Side-chain changes in a nanobody against beta-lactamase

The target was a beta-lactamase, or possibly one domain of it. The site consisted mostly of short helices and neighbouring loops, with nonpolar side chains lying among charged and polar ones.

Target sequence: MFKEGSPIAYDAPAELKKWPSLKGERQKDRGPPYMVYNGTLADCVRELMGKPIKGISLYDIMTKPQAAFDQTVLSPGDAAEIAMRKDFPKA

Starting nanobody sequence: QLQLVESGGGLVQAGGSMRLSCAASGSDSSDIMGWHRQAPGKQRELVAAIFDGYTEYDDSVKGRFTISRDNTKNTVYLQMNSLKVEDTAVYYCAREKFSNGEVTTYWGQGTQVTVSS

Here is the predicted structure of the unmutated complex.
């Protein structure tokens, strides 16, 4: 959950990673997630939110904690929340 | 206490319409909600999905089916128009919930839709 009023460092490094899957579900026992895209946090959010809904749950964004959030793994739900912020930089 | 309860299935003539409902307690717009169907002898397939206000459809139902969400009632709908015999299947509501870096998928018990010619 993001701290309200805390700025997000959109230029922070991030990676978009995809989990191995079977029938659309993550298969954690088939290996770690692999990088499919890297850039800034904003770039990764845009990349993720542009993907089809089918299969989008196979992705996570990996980044470092910031003042606005403590987690290093951001789900598609977290990415959607970030993308809706008023200050989210448009491409 | 996450529960998915489908309703609205039944028998309908080809060319008819039907609306399915899925009560999904505790859901919100950050969850992916979807309708899947499984016809006899076939694998379960995604029919329609809704996520953060965006919708997506299988090509076989595009233009005929509409998914929608009422967050005030925690309910997802599938409006099915211009029904065809090949739409006959058990329809399942699904929820993909994100929490603590995990994805959990919840399924309803299914509701039968039968389209007769």
């Amino acid at each position: 959950m993001f701290k309200e009023g805390s700025p997000i460092a959109y230029d922070a490094p991030a990676e978009l990673k995809k989990w191995p899957s079977l029938k659309g579900e993550r298969q954690k026992d088939r290996g770690p997630p692999y990088m499919v895209y890297n850039g800034t946090l904003a770039d990764c959010v845009r990349e993720l939110m542009g993907k089809p809904i089918k299969g989008i749950s196979l992705y996570d964004i990996m980044t470092k904690p910031q003042a606005a959030f403590d987690q290093t793994v951001l789900s598609p739900g977290d990415a959607a929340e970030i993308a809706m912020r008023k200050d989210f930089p448009k491409a | 206490q996450l529960q998915l309860v489908e309703s609205g299935g039944g028998l309908v003539q080809a060319g008819g319409s039907m609306r399915l409902s899925c009560a999904a307690s505790g859901s919100d717009s950050s969850d992916i909600m979807g309708w899947h169907r499984q016809a006899p002898g076939k694998q379960r397939e995604l029919v329609a999905a809704i996520f953060d206000g965006y919708t997506e459809y299988d090509d076989s139902v595009k233009g005929r089916f509409t998914i929608s969400r009422d967050n005030t009632k925690n309910t997802v709908y599938l409006q099915m128009n211009s029904l065809k015999v090949e739409d006959t299947a058990v329809y399942y509501c699904a929820r993909e919930k994100f929490s603590n870096g995990e994805v959990t998928t919840y399924w309803g018990q299914g509701t039968q839709v039968t389209v007769s010619s």

All structures and outcomes described here were predicted by computer, and none was measured.

In the starting design, the binder's CDR2 loop faced the target's Met49, Pro52, Ile53, Lys54, Ile56, Pro76 and Ala80. CDR1 touched target Ile56 and Gly77, while CDR3 reached target Arg26, Lys28, Ser57 and the stretch from Ser75 to Gly77. Each variant was made by mutating the running best binder and was then compared with it.

1. Y54R, in CDR2, was predicted to improve binding greatly. The tyrosine had only grazed target Ile53, whereas arginine rested against it and hydrogen-bonded to the backbone of target Met49 and Lys51. Its long nonpolar stem and terminal hydrogen-bond donors probably suited a spot where backbone carbonyls lay beside a hydrophobic side chain. This variant became the running best.

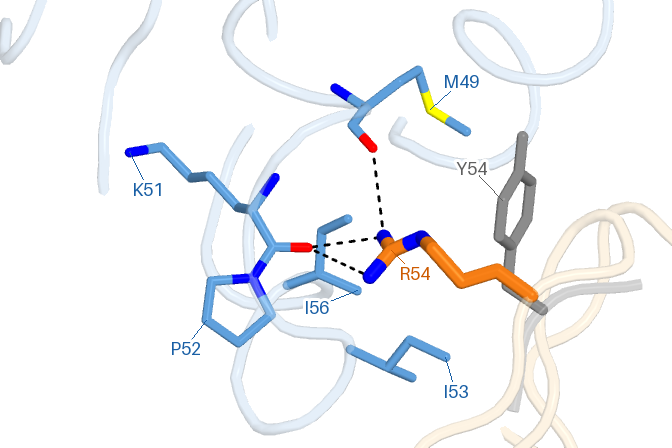
Y54R is shown near target Met49, Lys51 and Ile53, with the old side chain gray, the new one orange and target residues blue. The close-ups each come from a single predicted structure, whose polar contacts are dashed; a bond that most other predictions lack is treated as absent in the text.

2. S30I in CDR1, with I50L and F51T in CDR2, was far inferior by the score. Binder Ser30 had touched target Gly77, Ile50 had made little contact, and Phe51 had nestled among target Met49, Ile53, Ile56, Pro76 and Ala80. The variant could not be placed reliably. Threonine was plausibly too small to replace the ring, although the mutations were not separated here.

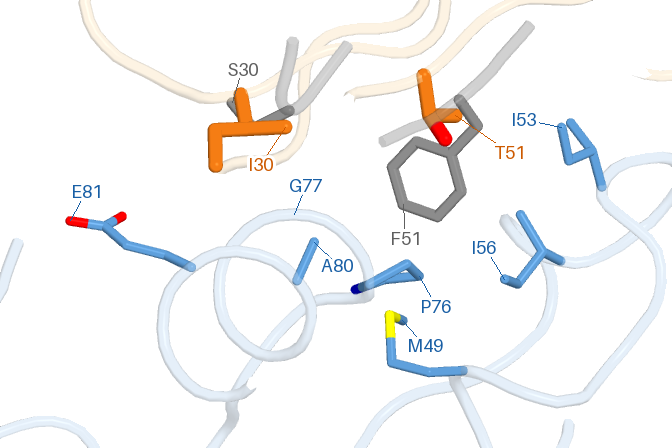
F51T and S30I are shown with target Met49, Ile53, Pro76 and Gly77.

3. Predicted affinity was much lower with E56Q in CDR2 plus E96Y and F98W in CDR3. Binder Glu56 had hydrogen-bonded to the backbone of target Ile53, and Glu96 to target Ser57, while Phe98 had covered target Ser57 and Ser75 through Gly77. No dependable complex emerged, so crowding by the larger CDR3 side chains remained only a possibility.

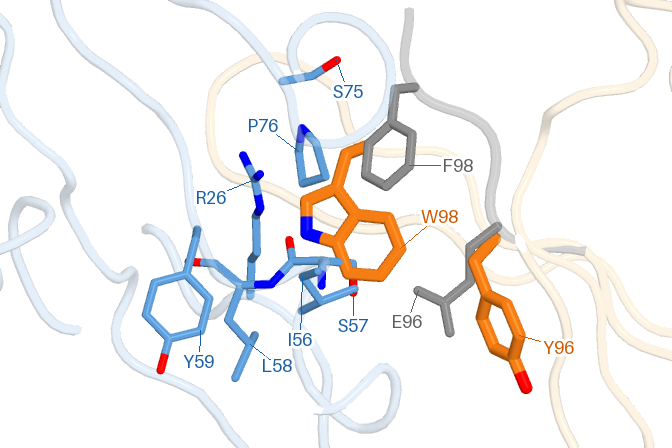
F98W and E96Y are overlaid on the earlier pose, near target Arg26, Ser57, Ser75 and Pro76.

4. E56R was expected to hurt binding. The binder's glutamate had lain against target Pro52 and Ile53. The nanobody now adopted a different pose, in which arginine formed a salt bridge with target Glu4 and touched Met84 and Arg85. These contacts apparently did not make up for the original arrangement and its backbone hydrogen bond.

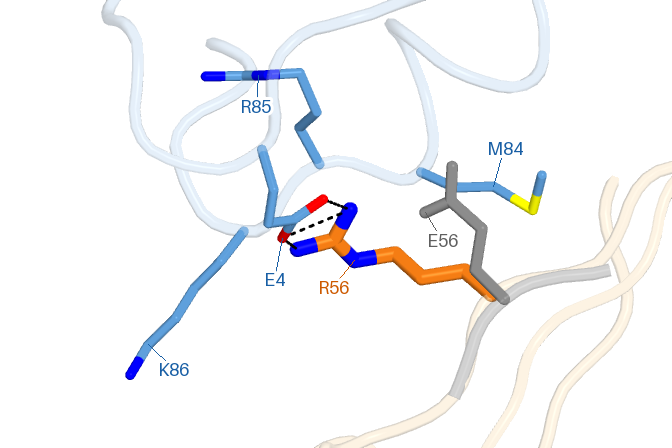
E56R is shown near target Glu4, Met84 and Arg85, with the old binder laid onto the new pose.

5. S29L, R54E and E96D, one in each CDR, were predicted to impair binding severely. Binder Ser29 had only brushed target Met84, and no trustworthy pose was found for the variant. Glutamate cannot donate the hydrogen bonds that binder Arg54 had made, and the shorter Asp96 may have fallen short of target Ser57. Either could have contributed.

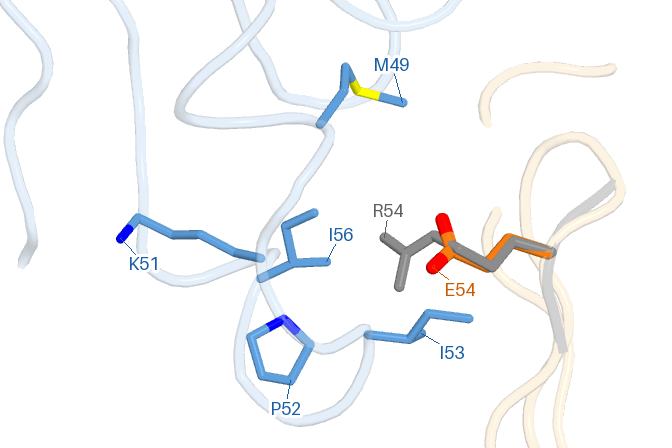
R54E is overlaid on the earlier pose, beside target Met49, Lys51 and Ile53.

6. V103D, in CDR3, lowered predicted affinity sharply. Valine had leaned on target Arg26 and Ser57, and with aspartate the binder's placement became uncertain. An acid might seem a natural partner for arginine, but the result suggested that this position needed nonpolar contact more than an opposite charge.

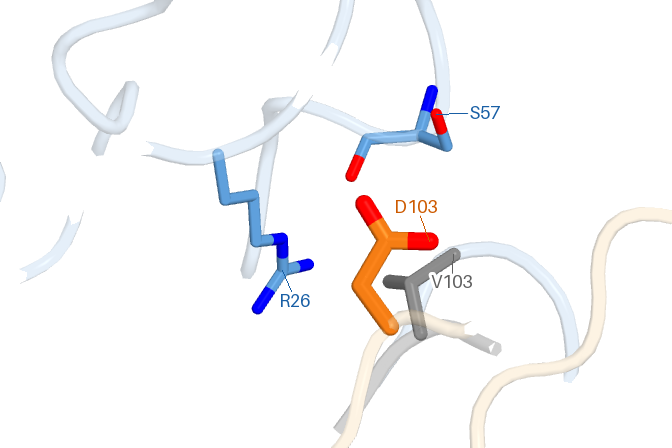
V103D is overlaid on the earlier pose, beside target Arg26 and Ser57.

7. I32S, in CDR1, was far inferior by the score. The binder's isoleucine had made hydrophobic contact with target Ile56, and the serine variant gave no convincing complex. A small polar side chain probably left that nonpolar surface poorly covered.

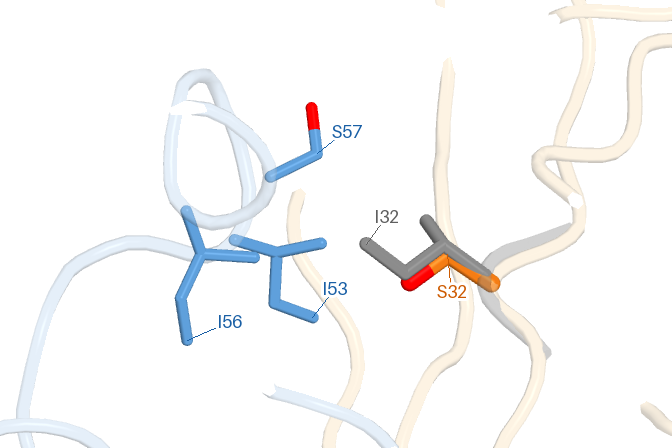
I32S is overlaid on the earlier pose, near target Ile53, Ile56 and Ser57.

8. I50L alone left predicted affinity essentially unchanged. Both isomers only skimmed target Ile53, so little was at stake at the interface. This pointed to S30I, F51T or both as the likelier trouble in variant 2. The running best kept Ile50.

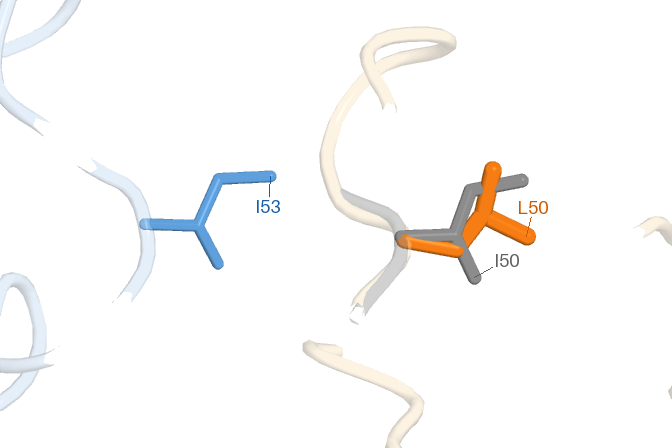
I50L is shown beside target Ile53.

9. Together, I32S, F51S and F98Y were expected to hurt binding badly. The original side chains had covered the target from Met49 and Ile56 across to Pro76 and Ala80, and their replacements yielded no reliable pose. Because I32S had been damaging alone, this result said little about the other mutations.

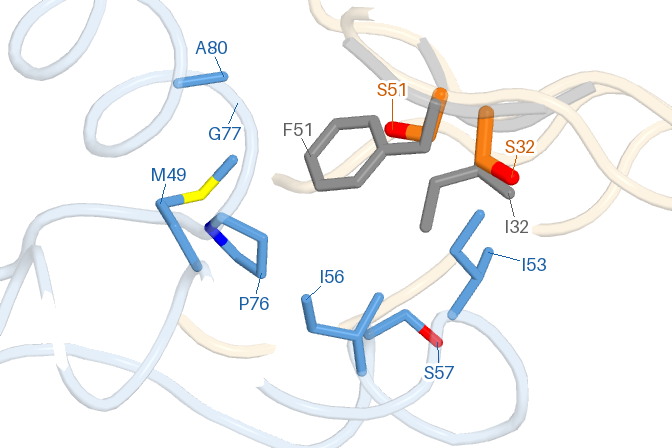
F51S and I32S are overlaid on the earlier pose, near target Met49, Ile53, Ile56 and Pro76.

10. With F51E, predicted affinity was far lower. The binder lost the ring that had sat between target Ile53, Ile56 and Pro76, and it could no longer be positioned with confidence. Burying a carboxylate among such residues would cost its hydration without supplying a charged partner, a likely reason for the drop.

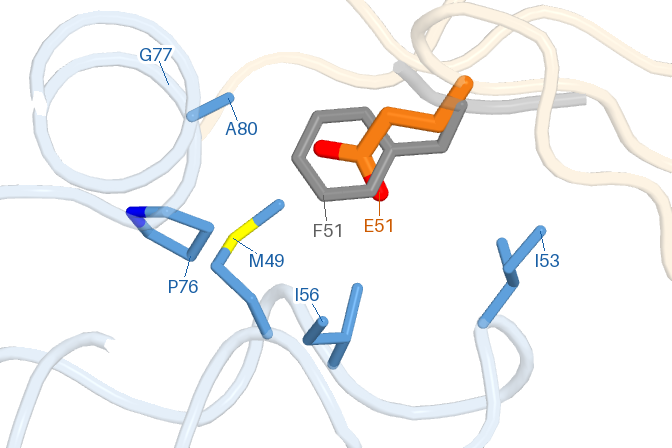
F51E is overlaid on the earlier pose, among target Met49, Ile53, Ile56, Pro76 and Ala80.

11. D52V, in CDR2, was expected to help binding. Aspartate had pressed against target Met49 and Ala80. Valine kept the Ala80 contact, and binder Ser30 gained a hydrogen bond to target Glu81. Removing a charge from the rim of the hydrophobic patch may have been the benefit. The running best now carried Y54R and D52V.

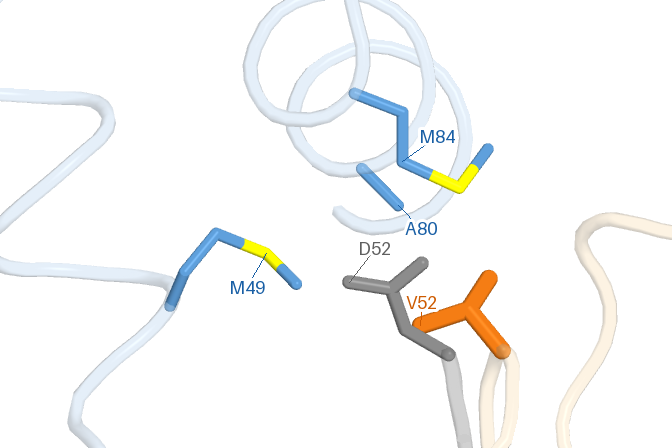
D52V is shown with target Met49, Ala80 and Met84.

12. E56Y was inferior by the score. Tyrosine lay against target Ile53 and Lys54 but gave up glutamate's contact with Pro52 and its hydrogen bond to the Ile53 backbone. Binder Ala49 also lost touch with target Ile53. As with E56R, new contacts seemed a poor exchange for that hydrogen bond.

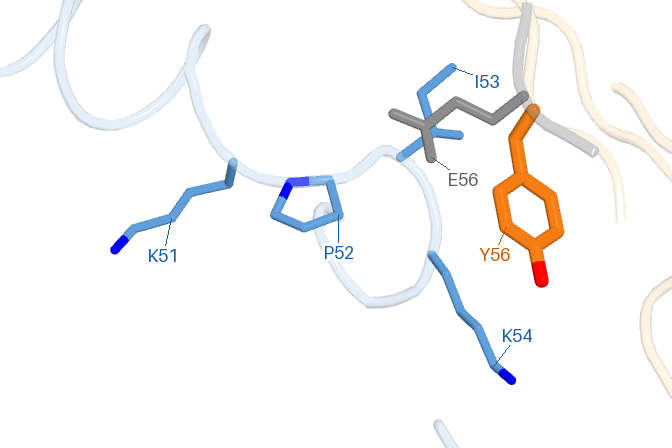
E56Y is shown with target Lys51, Pro52, Ile53 and Lys54.

13. E102D, in CDR3, was about level by the score. The shorter acid preserved the salt bridge to target Lys28. Binder Ser30 lost its hydrogen bond to target Glu81, and binder Val103 its contact with target Ser57, at no evident cost. The running best was unchanged.

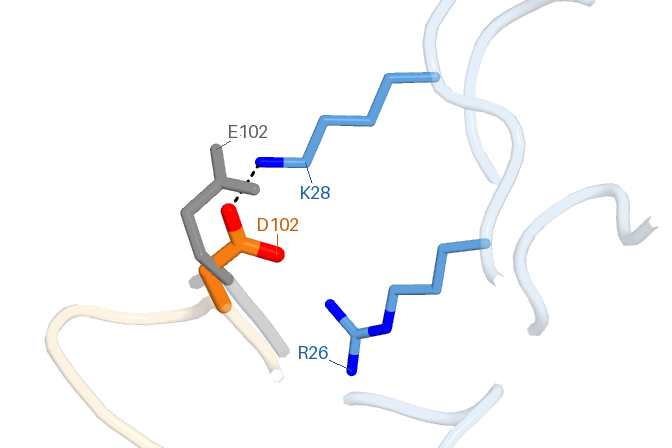
E102D is shown with target Arg26 and Lys28.

14. V52G in CDR2, with G101A and E102D in CDR3, was predicted to improve binding. Gly52 made only glancing contact with target Met49 and Ala80, Ala101 retained a backbone hydrogen bond to target Arg26, and Asp102 retained the salt bridge to target Lys28. The bond from binder Ser30 to target Glu81 disappeared. These contacts did not explain the gain, and no single mutation could be credited, though E102D alone had been neutral. All three were carried into the running best.

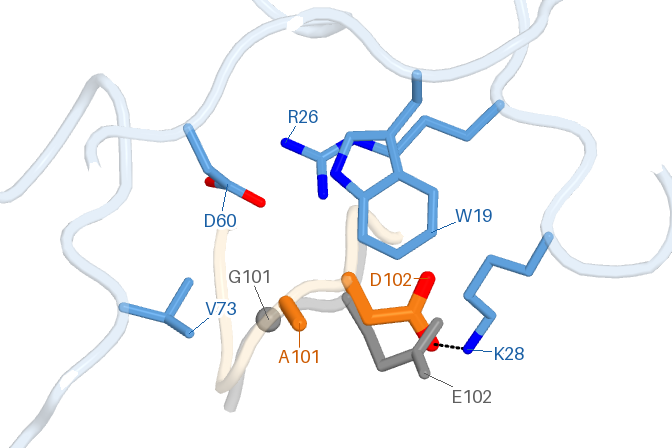
G101A and E102D are shown with target Trp19, Arg26, Lys28, Asp60 and Val73.

15. Combining F51Y, E56G and F98N gave much lower predicted affinity. The pose shifted: Tyr51 lost target Met49 and Ile53, Gly56 lacked the hydrogen bond to the target backbone, and Asn98 hydrogen-bonded to target Asp60 but kept only Ser75 of the old ring's partners. Binder Ile32 slid from target Ile56 to Ser57, while binder Leu46 and Arg54 came away from target Lys54 and Ile53, respectively. New hydrogen bonds from binder Ser29 and Ser30 to target Glu81 apparently could not offset so much lost packing.

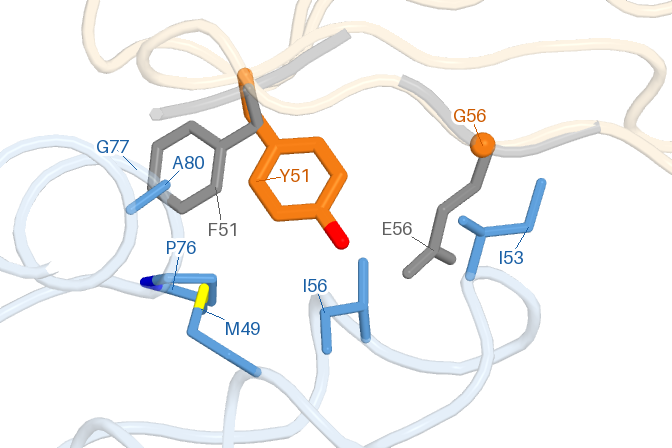
F51Y and E56G are shown near target Ile53, Ile56 and Pro76, with the old binder laid onto the new pose.

16. S30D in CDR1, with E96I and N100D in CDR3, was predicted to impair binding. Asp30 still touched target Gly77 but brought a negative charge close to target Glu81. Ile96 lost the hydrogen bond to target Ser57, and Asp100 had no stable contact where asparagine had brushed target Val73. Repulsion and the missing bond were both plausible causes.

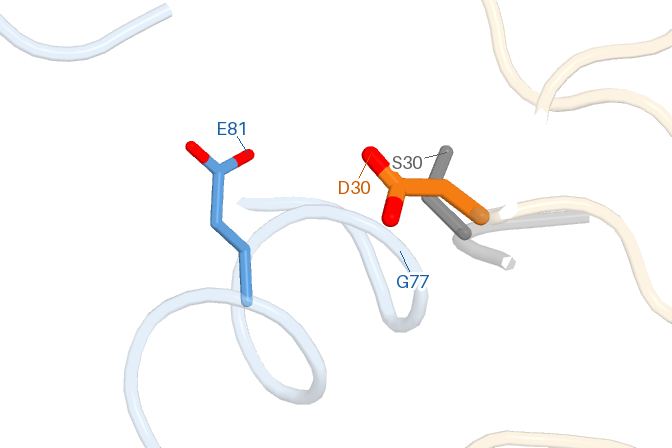
S30D is shown with target Gly77 and Glu81.

17. D102S made no clear difference to predicted affinity. Serine replaced the salt bridge to target Lys28 with a hydrogen bond, suggesting that a neutral polar partner was enough there. The running best kept Asp102.

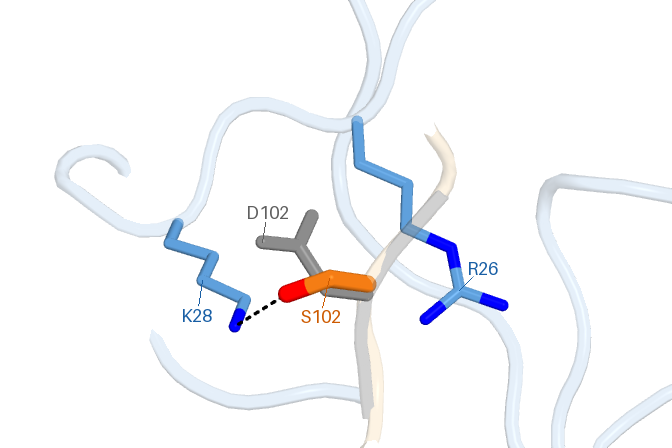
D102S is shown with target Arg26 and Lys28.

18. F51M was far inferior by the score. Methionine still reached target Met49, Ile53, Ile56 and Pro76 but not Gly77 or Ala80, and binder Ile32 lost its contact with target Ile56. Being hydrophobic was apparently not enough, perhaps because a flexible chain could not fill the space like a broad, rigid ring.

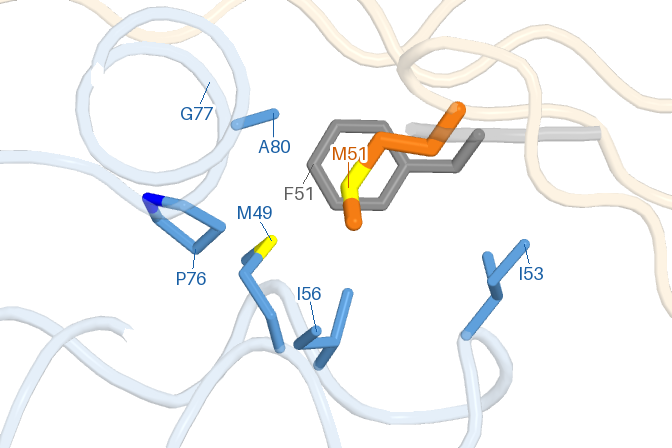
F51M is shown among target Met49, Ile53, Ile56, Pro76, Gly77 and Ala80.

The best design overall was variant 14, which differed from the start by Y54R, D52G, G101A and E102D. It was far superior to the start by the score, and its interface was predicted with confidence.

Final nanobody sequence: QLQLVESGGGLVQAGGSMRLSCAASGSDSSDIMGWHRQAPGKQRELVAAIFGGRTEYDDSVKGRFTISRDNTKNTVYLQMNSLKVEDTAVYYCAREKFSNADVTTYWGQGTQVTVSS

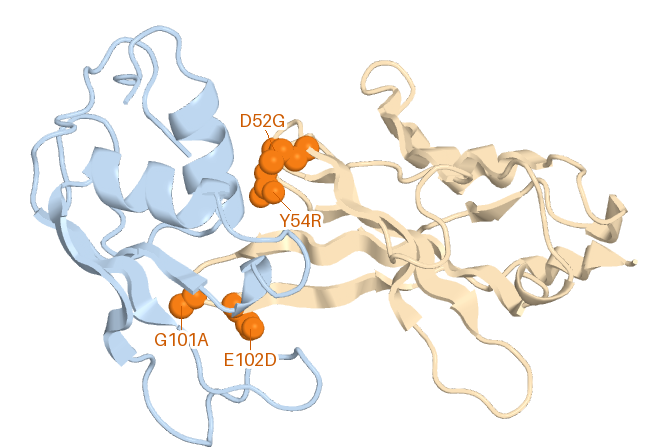
The final complex is shown with the target pale blue, the binder pale orange and the side chains that differ from the start as orange spheres.

The predictions favored a binder with a closely fitted hydrophobic centre. Phenylalanine at binder position 51 covered the patch around target Ile53, Ile56 and Pro76, supported by nonpolar Ile32, with Val103 against target Arg26. Around that centre they favored hydrogen bonds to the target backbone, from Arg54 to target Met49 and Lys51 and from Glu56 to target Ile53. Binder Glu96 and Phe98 also contacted the target, but were only ever changed alongside other residues, so their individual importance remained uncertain.

The edges allowed more freedom. Designs with valine or glycine at binder position 52 fared better than those with aspartate, and glutamate, aspartate or serine served at 102. The changes to avoid, by these predictions, were charged or small polar residues in place of the nonpolar ones at 32, 51 and 103, a flexible substitute for the Phe51 ring, loss of the hydrogen bonds at 54 and 56, and possibly an acid near target Glu81.